The target is an SDR family oxidoreductase from Bradyrhizobium.

Target sequence: AGSRSALEALVRLAAVELAKDGITVNAVSPGLIVKDKPSESRLSPEQIAATEALIPMRRRGRPEEVAEIIAFLASPKASYVTGQVWHVNGGLT

Starting nanobody, numbered sequentially along its chain: QVQLVESGGGLVQPGGSLRLSCAASGSGLSFEVSGWYRQAPGEQRESVASMWSDGKINYADSVKGRFTISRDNAKNTVALQMNSLKPEDTAVYYCHAVLLRGGIIARYWGQGTQVTVSS

Predicted complex (target, then binder):
């Protein structure tokens, strides 16, 4: 809530300041993302189901799905996108 | 205040080689993506080679096997070794770097360096 609003303001201000130099400034705000490392404590199937039920898309995102958005925003294909916070969260917020 | 400076462009005969280098000013910065794009007159800028911080490397199909990207993190430089150059490789080559911190993505470009193959 408040920290999301502060991030949005920071990104917008930096993007406006730097736009004339050809620099884009954006942010990606990931939601609940699956971790592939087995060394982390794992949730039970019931805990996973409860977590995923909170997400409109009914699943956690994968790291690759976040990485694709970062790659797009980093590329010249996103040349007119600046000052934006892109939430990659399956509809969670 | 991050500035990318390219060097190593020039005129070369077909079949020749060039090495481009890009230095990033600004101390202690670690770029998530570094790489090279190129733009021929009247064309859109296209990716040539990119390197991610985890070591993943991508090349355009038209340059695979001929170009090699490398990075020296201690010197904060990225280089493009271009072998077996063809007239089709003629373009302005741009250094590209992406700073990713705390979810913020800032995309930087150099001023460009001209590469001409027997034009």
């Amino acid at each position: 809530a408040g920290s999301r609003s502060a991030l949005e303001a920071l990104v917008r201000l930096a993007a406006v300041e730097l736009a004339k130099d050809g620099i884009t400034v954006n942010a990606v705000s990931p939601g609940l993302i699956v971790k592939d490392k087995p060394s982390e404590s794992r949730l039970s199937p019931e805990q996973i189901a409860a977590t995923e039920a909170l997400i409109p898309m009914r699943r956690r995102g994968r790291p690759e799905e976040v990485a694709e958005i970062i790659a797009f925003l980093a590329s010249p294909k996103a040349s007119y996108v600046t000052g934006q916070v892109w939430h990659v969260n399956g509809g969670l917020t | 205040q991050v500035q990318l400076v390219e060097s190593g462009g020039g005129l070369v005969q077909p079949g020749g080689s060039l090495r481009l280098s890009c230095a990033a000013s600004g101390s202690g910065l670690s770029f998530e993506v570094s790489g090279w794009y190129r733009q021929a007159p009247g064309e859109q800028r296209e990716s040539v080679a990119s390197m991610w911080s985890d070591g993943k490397i991508n090349y355009a199909d038209s340059v695979k096997g001929r170009f090699t990207i490398s990075r020296d993190n201690a010197k904060n430089t990225v280089a493009l070794q271009m072998n077996s150059l063809k007239p089709e490789d003629t373009a302005v080559y741009y250094c590209h770097a992406v700073l990713l911190r705390g979810g913020i993505i800032a995309r930087y470009w150099g001023q460009g360096t001209q590469v001409t193959v027997s034009s």

All structures and binding outcomes here are computed predictions, and none has been measured in an experiment.

The first mutant changes G to Q at position 103 in the binder's CDR3 loop, where the glycine makes a backbone hydrogen bond with target V28. Does it gain or lose predicted affinity? Neither; it is about level with the starting design, which remains the best design so far. Q103 keeps the bond and leans on target L7, while binder I104 reaches target L10. There seems to be room for a side chain here.

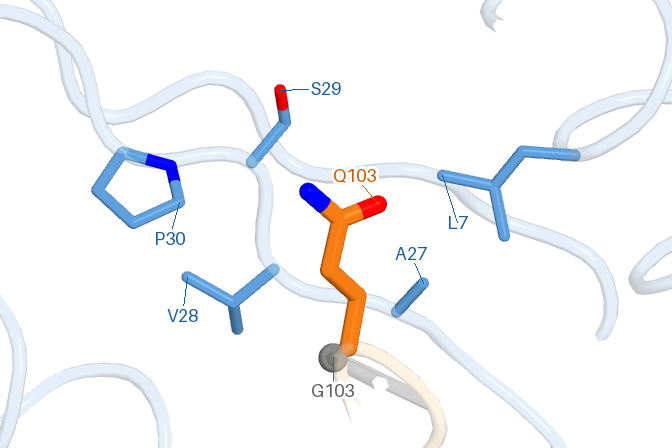
G to Q at position 103 near target L7 and V28, with the old side chain gray, the new one orange and target residues blue. Only one of the repeated predictions is pictured each time, with dashes for its possible hydrogen bonds; the text goes by what most predictions agree on, which may be fewer bonds.

Now take two CDR3 mutations, V to L at position 98 and R to G at position 107. V98 rests on target A74. R107 hydrogen-bonds to target T24, both backbone to backbone and through a further bond, and lies against T24, A74 and S75. True or false: the pair costs predicted binding. True, and heavily. The mutant has no reliable placement on the target. Leucine may crowd the interface, or glycine may loosen the loop.

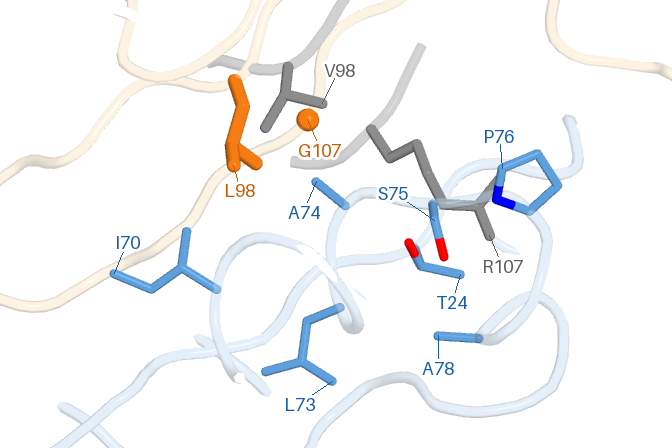
V to L at position 98 and R to G at position 107, with target T24, A74 and S75.

Is binding predicted to be stronger with G to D at position 103 and R to S at position 107, where the old residues bond to target V28 and T24 respectively? No, it appears far weaker, and the binding position becomes uncertain. Aspartate may be unwelcome near the target's nonpolar L7 and V28, but its effect cannot be separated from serine's.

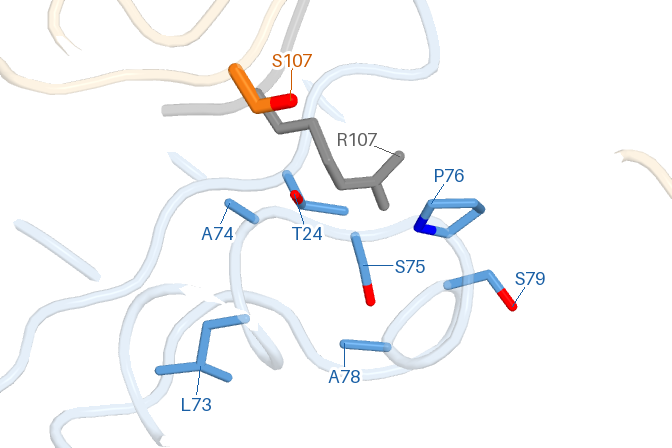
R to S at position 107, overlaid on the earlier design's pose beside target T24, A74 and S75.

Consider W to Y at position 52 in CDR2 with R to T at position 101 in CDR3. W52 sits against target A71, while R101 has no lasting contact. Does predicted affinity rise or fall? It stays about the same, and the mutations are not kept. Neither new residue holds a contact. Binder Q1 meets target L18, and binder H96 loses its hydrogen bond to the backbone of target A74. That bond and the tryptophan contact both look dispensable.

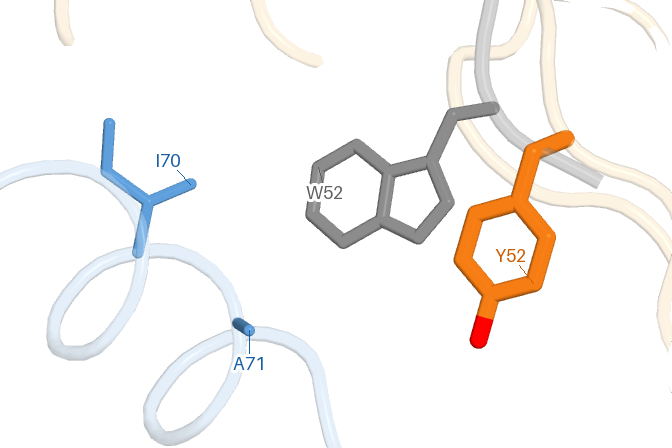
W to Y at position 52, with target I70 and A71.

True or false: R to Y at position 107 alone, replacing the arginine that lies along target T24, A74 and S75, gives up predicted binding. True, binding is expected to drop, and no dependable arrangement emerges. A rigid ring may fit poorly where a flexible chain could bend along the surface.

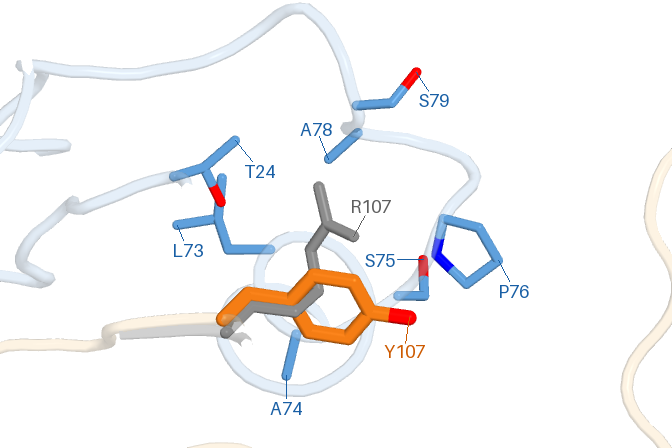
R to Y at position 107, with target T24, A74 and S75.

Pair R to Y at position 107 with A to G at position 106, whose alanine only brushes target T24 and V25. Is this mutant predicted to bind more strongly than the best design so far? No, it appears much weaker, again with an uncertain position. Glycine may add unhelpful flexibility between binder residues 105 and 107, which both bond to the target's backbone.

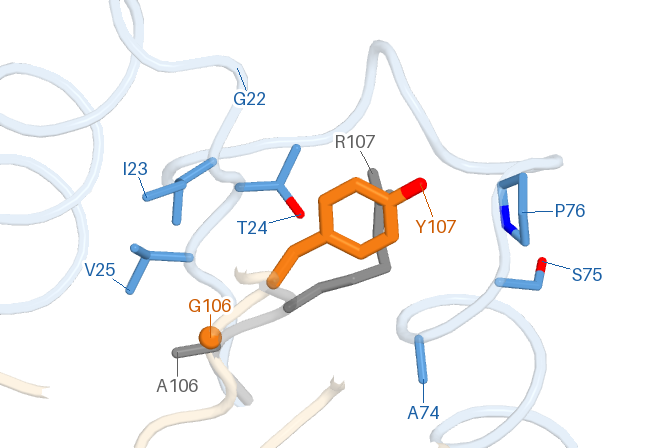
A to G at position 106 and R to Y at position 107, with target T24, V25 and A74.

Next come I to L at position 105 and R to L at position 107. I105, in CDR3, makes a backbone bond with target N26 and nestles against I70, L73 and A74, while R107 holds target T24. Is predicted affinity gained or lost? A great deal is lost, and the complex cannot be modelled with confidence. Leucine is nonpolar like isoleucine but branches farther from the backbone, so shape may matter.

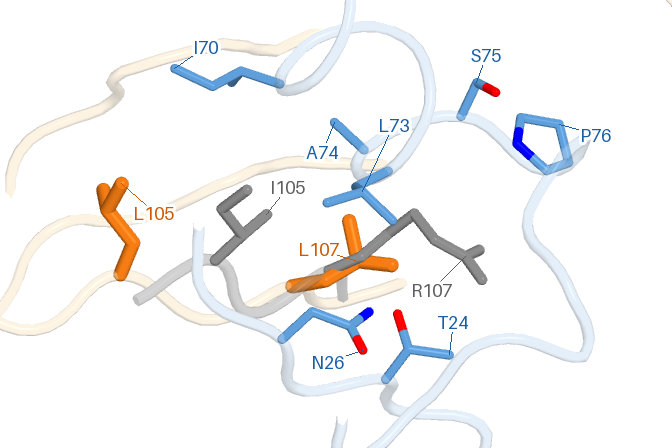
I to L at position 105 and R to L at position 107, overlaid on the earlier pose near target T24, N26 and L73.

Try V to N at position 98 with I to K at position 105, replacing two nonpolar residues that touch target A74. True or false: predicted binding suffers. True, severely, and no trustworthy placement remains. Polar and charged groups probably pay to shed water against this greasy helix surface, though either mutation could be responsible.

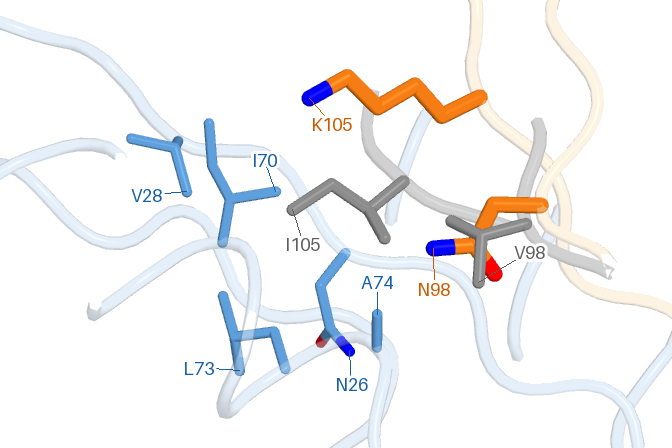
V to N at position 98 and I to K at position 105, overlaid on the earlier pose near target I70, L73 and A74.

Does I to E at position 105 with R to I at position 107 strengthen predicted binding? The old residues bond to target N26 and T24, and both touch A74. No, it appears far weaker, with the binder's position unresolved. Glutamate would bring a charge against target I70 and L73, a plausible cost alongside any from position 107.

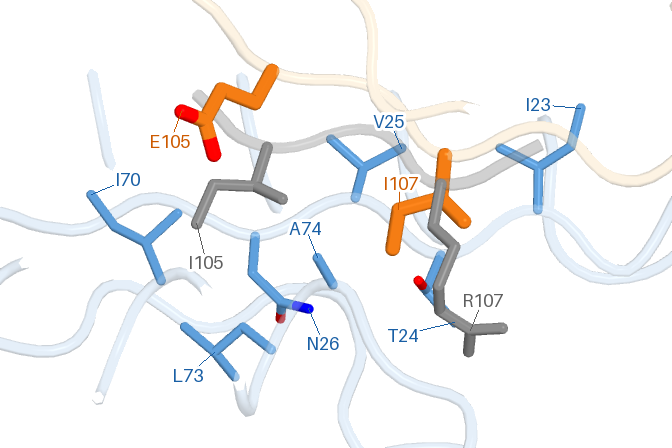
I to E at position 105 and R to I at position 107, overlaid on the earlier pose near target T24, I70 and L73.

What about R to I at position 107 by itself, exchanging the arginine beside target T24 and S75: a predicted gain or loss? A loss, though smaller than with glutamate at 105 as well. The placement is again unreliable. Isoleucine's bulk close to the backbone may suit this spot poorly.

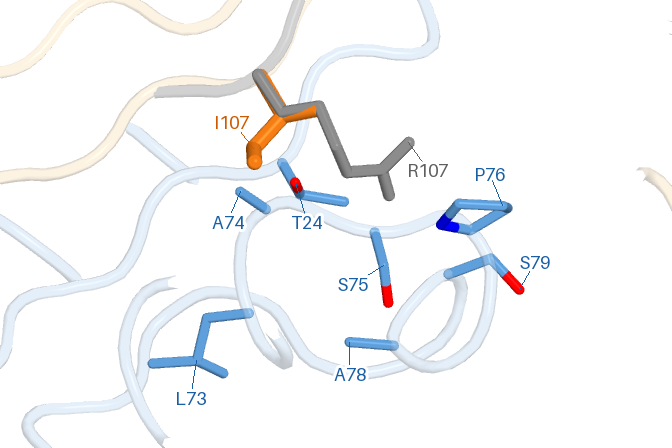
R to I at position 107, with target T24, A74 and S75.

Take V to A at position 98 and I to S at position 105, shrinking two side chains that meet target A74. True or false: this costs predicted binding. True, by a wide margin, and the mutant finds no convincing position. Serine would leave much of the patch around target I70 and L73 uncovered, although the pair does not isolate that effect.

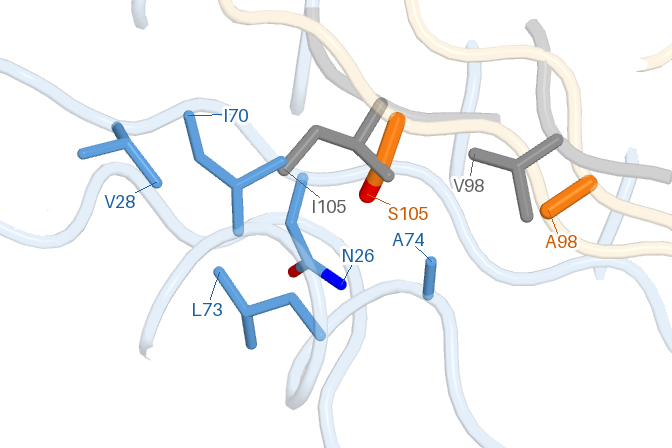
V to A at position 98 and I to S at position 105, with target I70, L73 and A74.

Another mutant combines H to M at position 96 in CDR3 with R to F at position 107. H96 bonds to the backbone of target A74, and R107 to T24. Is it predicted to bind more tightly? No, it appears much weaker, and its placement is in doubt. Phenylalanine may fit as awkwardly as tyrosine seems to, while methionine's share is unknown.

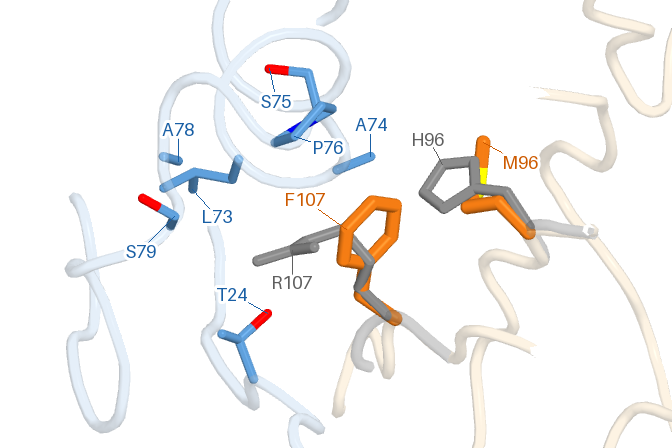
H to M at position 96 and R to F at position 107, overlaid on the earlier pose near target T24, A74 and S75.

Now make E to I at position 32 in CDR1 and G to F at position 103. E32 has no consistent target contact, and G103 has its backbone bond to target V28. Does predicted affinity go up or down? It goes up, and this becomes the best design so far, carrying both mutations forward. F103 keeps the bond and rests on target P30, I32 grazes target I70 and A74, and binder H96 loses its bond to A74. A ring against proline and one less charge beside a nonpolar helix could each help.

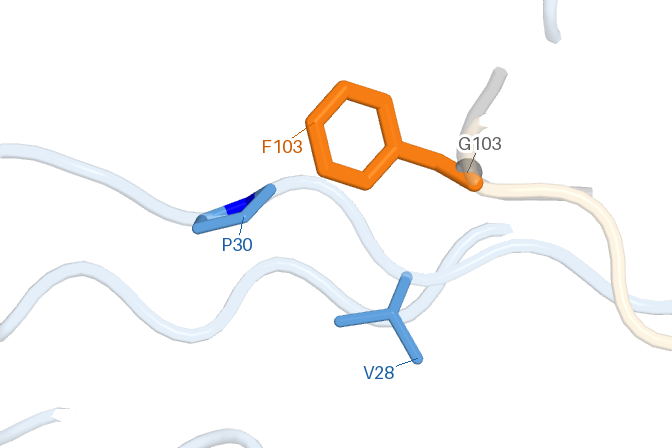
G to F at position 103, with target V28 and P30.

On that design, change V to G at position 98 and L to M at position 100, both in CDR3. V98 rests on target A74, while L100 makes no lasting contact. True or false: the pair sacrifices predicted binding. False; binding improves, and both mutations join the best design so far. G98 only skims target A74, but M100 reaches target I70, binder I32 settles against I70 and A74, and binder V33 meets A74. Removing the valine may let CDR1 approach the helix, though methionine could equally explain the gain.

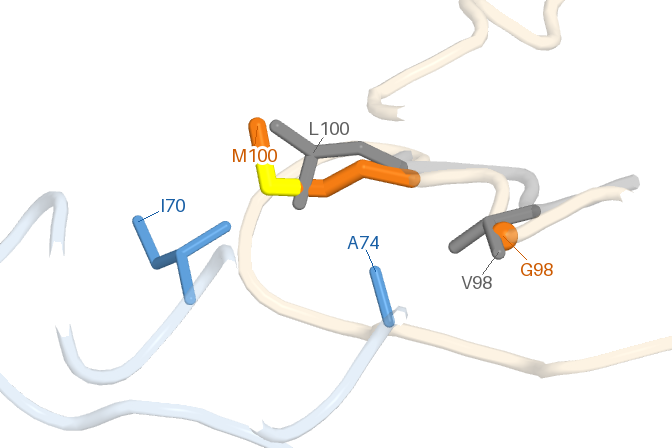
V to G at position 98 and L to M at position 100, with target I70 and A74.

By now binder R107 keeps its backbone bond to target T24, lies along L73, A74, S75, P76, A78 and S79, and bonds to the backbones of S75 and A78. Is R to A at position 107 predicted to bind more strongly? Yes, it appears to, and alanine enters the best design so far. Only the backbone bond to target T24 remains, so the contacts do not explain the gain. A compact residue may support that pairing with less crowding. The earlier glycine and serine came with other mutations and in a different background, so they are no direct comparison.

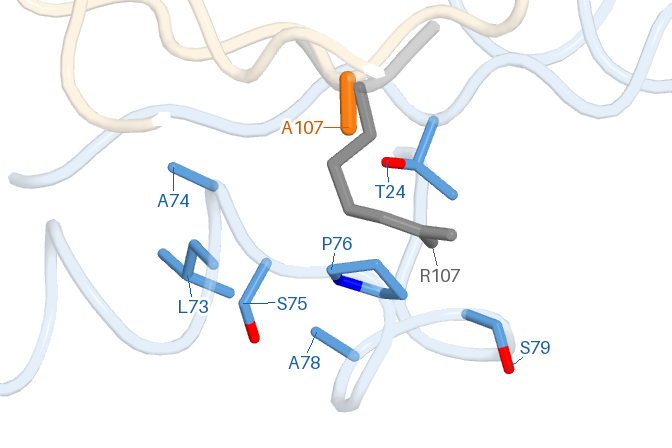
R to A at position 107, with target T24, S75 and A78.

With G to Y at position 98, a large ring replaces a residue that just grazes target A74. Does the mutant gain or lose predicted affinity? It loses a great deal, along with any dependable placement. There is probably no room for tyrosine where binder I32 and V33 now meet the helix.

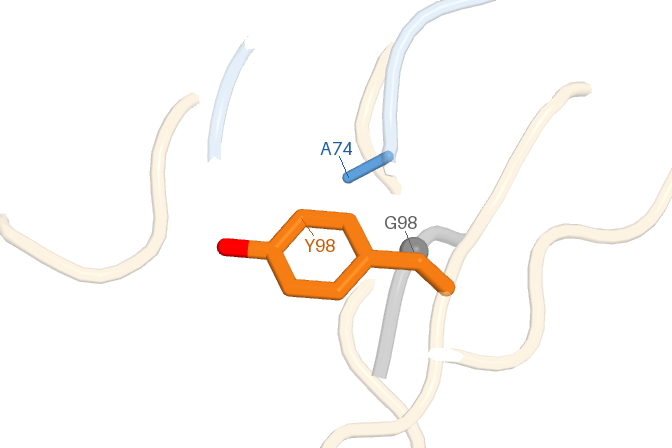
G to Y at position 98, with target A74.

Consider H to F at position 96 with F to Y at position 103. H96 now lies against target S75 and P76, while F103 bonds to target V28 and covers P30. True or false: predicted binding declines. True, steeply. F96 holds no contact, and Y103 merely brushes target A27 and V28, without the backbone bond. Either the larger ring at 96 or the added hydroxyl at 103 may shift the loop.

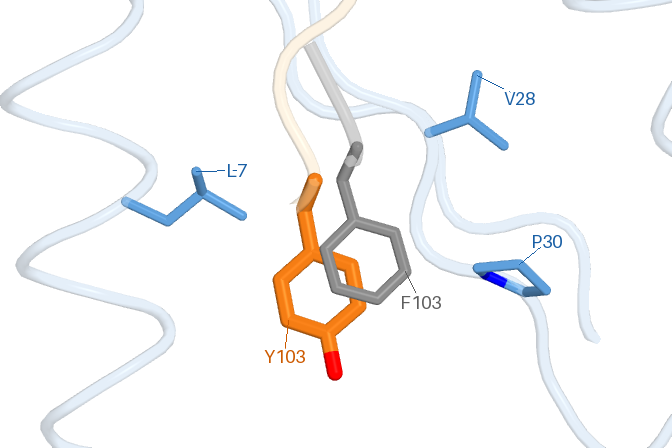
F to Y at position 103, with target L7, V28 and P30.

Binder I105 bonds to target N26 and now touches V28 as well as I70, L73 and A74. Is I to L at position 105, on its own, predicted to bind more strongly? No, it appears far weaker. L105 keeps the bond and the helix contacts, losing only target V28. That is a small visible change for so large a drop; isoleucine's branching may also help hold the backbone extended.

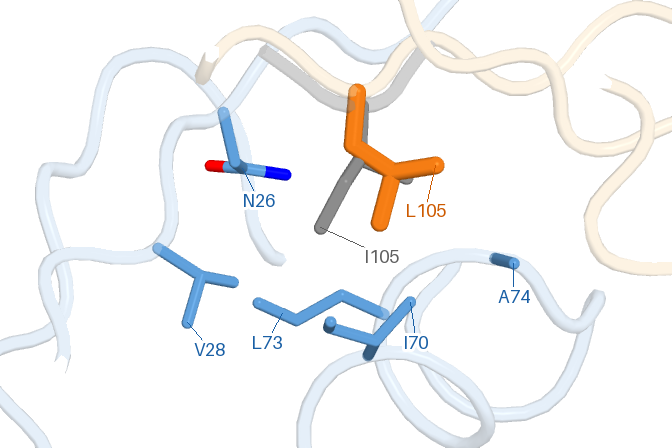
I to L at position 105, with target V28, I70, L73 and A74.

Trim I to V at position 32, where the isoleucine sits on target I70 and A74. Is predicted affinity gained or lost? Neither; it is comparable, and isoleucine stays. V32 keeps both contacts, while binder F103 adds packing on target V28 and binder I105 on A27. The extra carbon seems unnecessary.

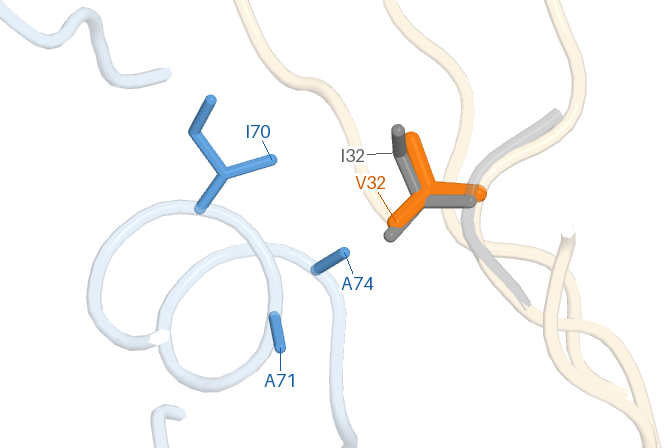
I to V at position 32, with target I70, A71 and A74.

The best design overall carries I32, G98, M100, F103 and A107. It is predicted to bind far better than the starting nanobody, with a confidently modelled interface.

Final sequence: QVQLVESGGGLVQPGGSLRLSCAASGSGLSFIVSGWYRQAPGEQRESVASMWSDGKINYADSVKGRFTISRDNAKNTVALQMNSLKPEDTAVYYCHAGLMRGFIIAAYWGQGTQVTVSS

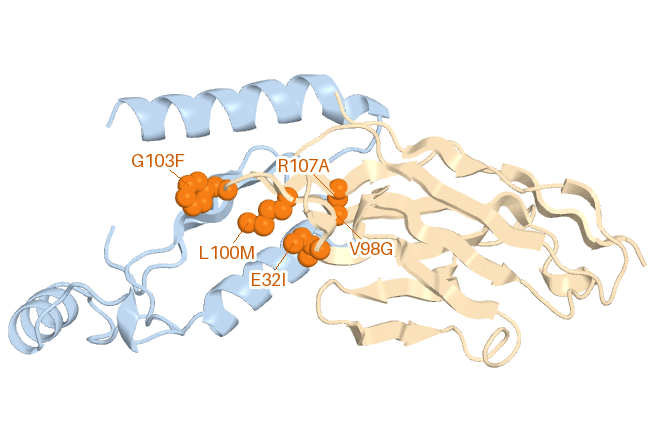
The whole final complex, with the target pale blue, the binder pale orange and side chains that differ from the start as orange spheres.

The predictions favor a binder whose CDR3 pairs along the target's strand, with backbone bonds from binder positions 103, 105 and 107 to target V28, N26 and T24. They favor isoleucine at 105, between that strand and the helix bearing target I70, L73 and A74, and alanine at 107. Nonpolar side chains cover the surroundings: binder I or V at 32, V33 and M100 on the helix, F103 on target P30, and I104 on target L7, L10 and V11. Glycine at 98 and methionine at 100 are supported only as a pair, as are the mutations to I32 and F103. At the edges, binder Y37, H96 and W109 meet target P76, and binder Y108 meets target I23.

The predictions argue against tyrosine at 98, tyrosine or isoleucine at 107, and even leucine at 105. Charged or polar residues at 105 and replacements of H96 also fare poorly, though only ever tried alongside other mutations.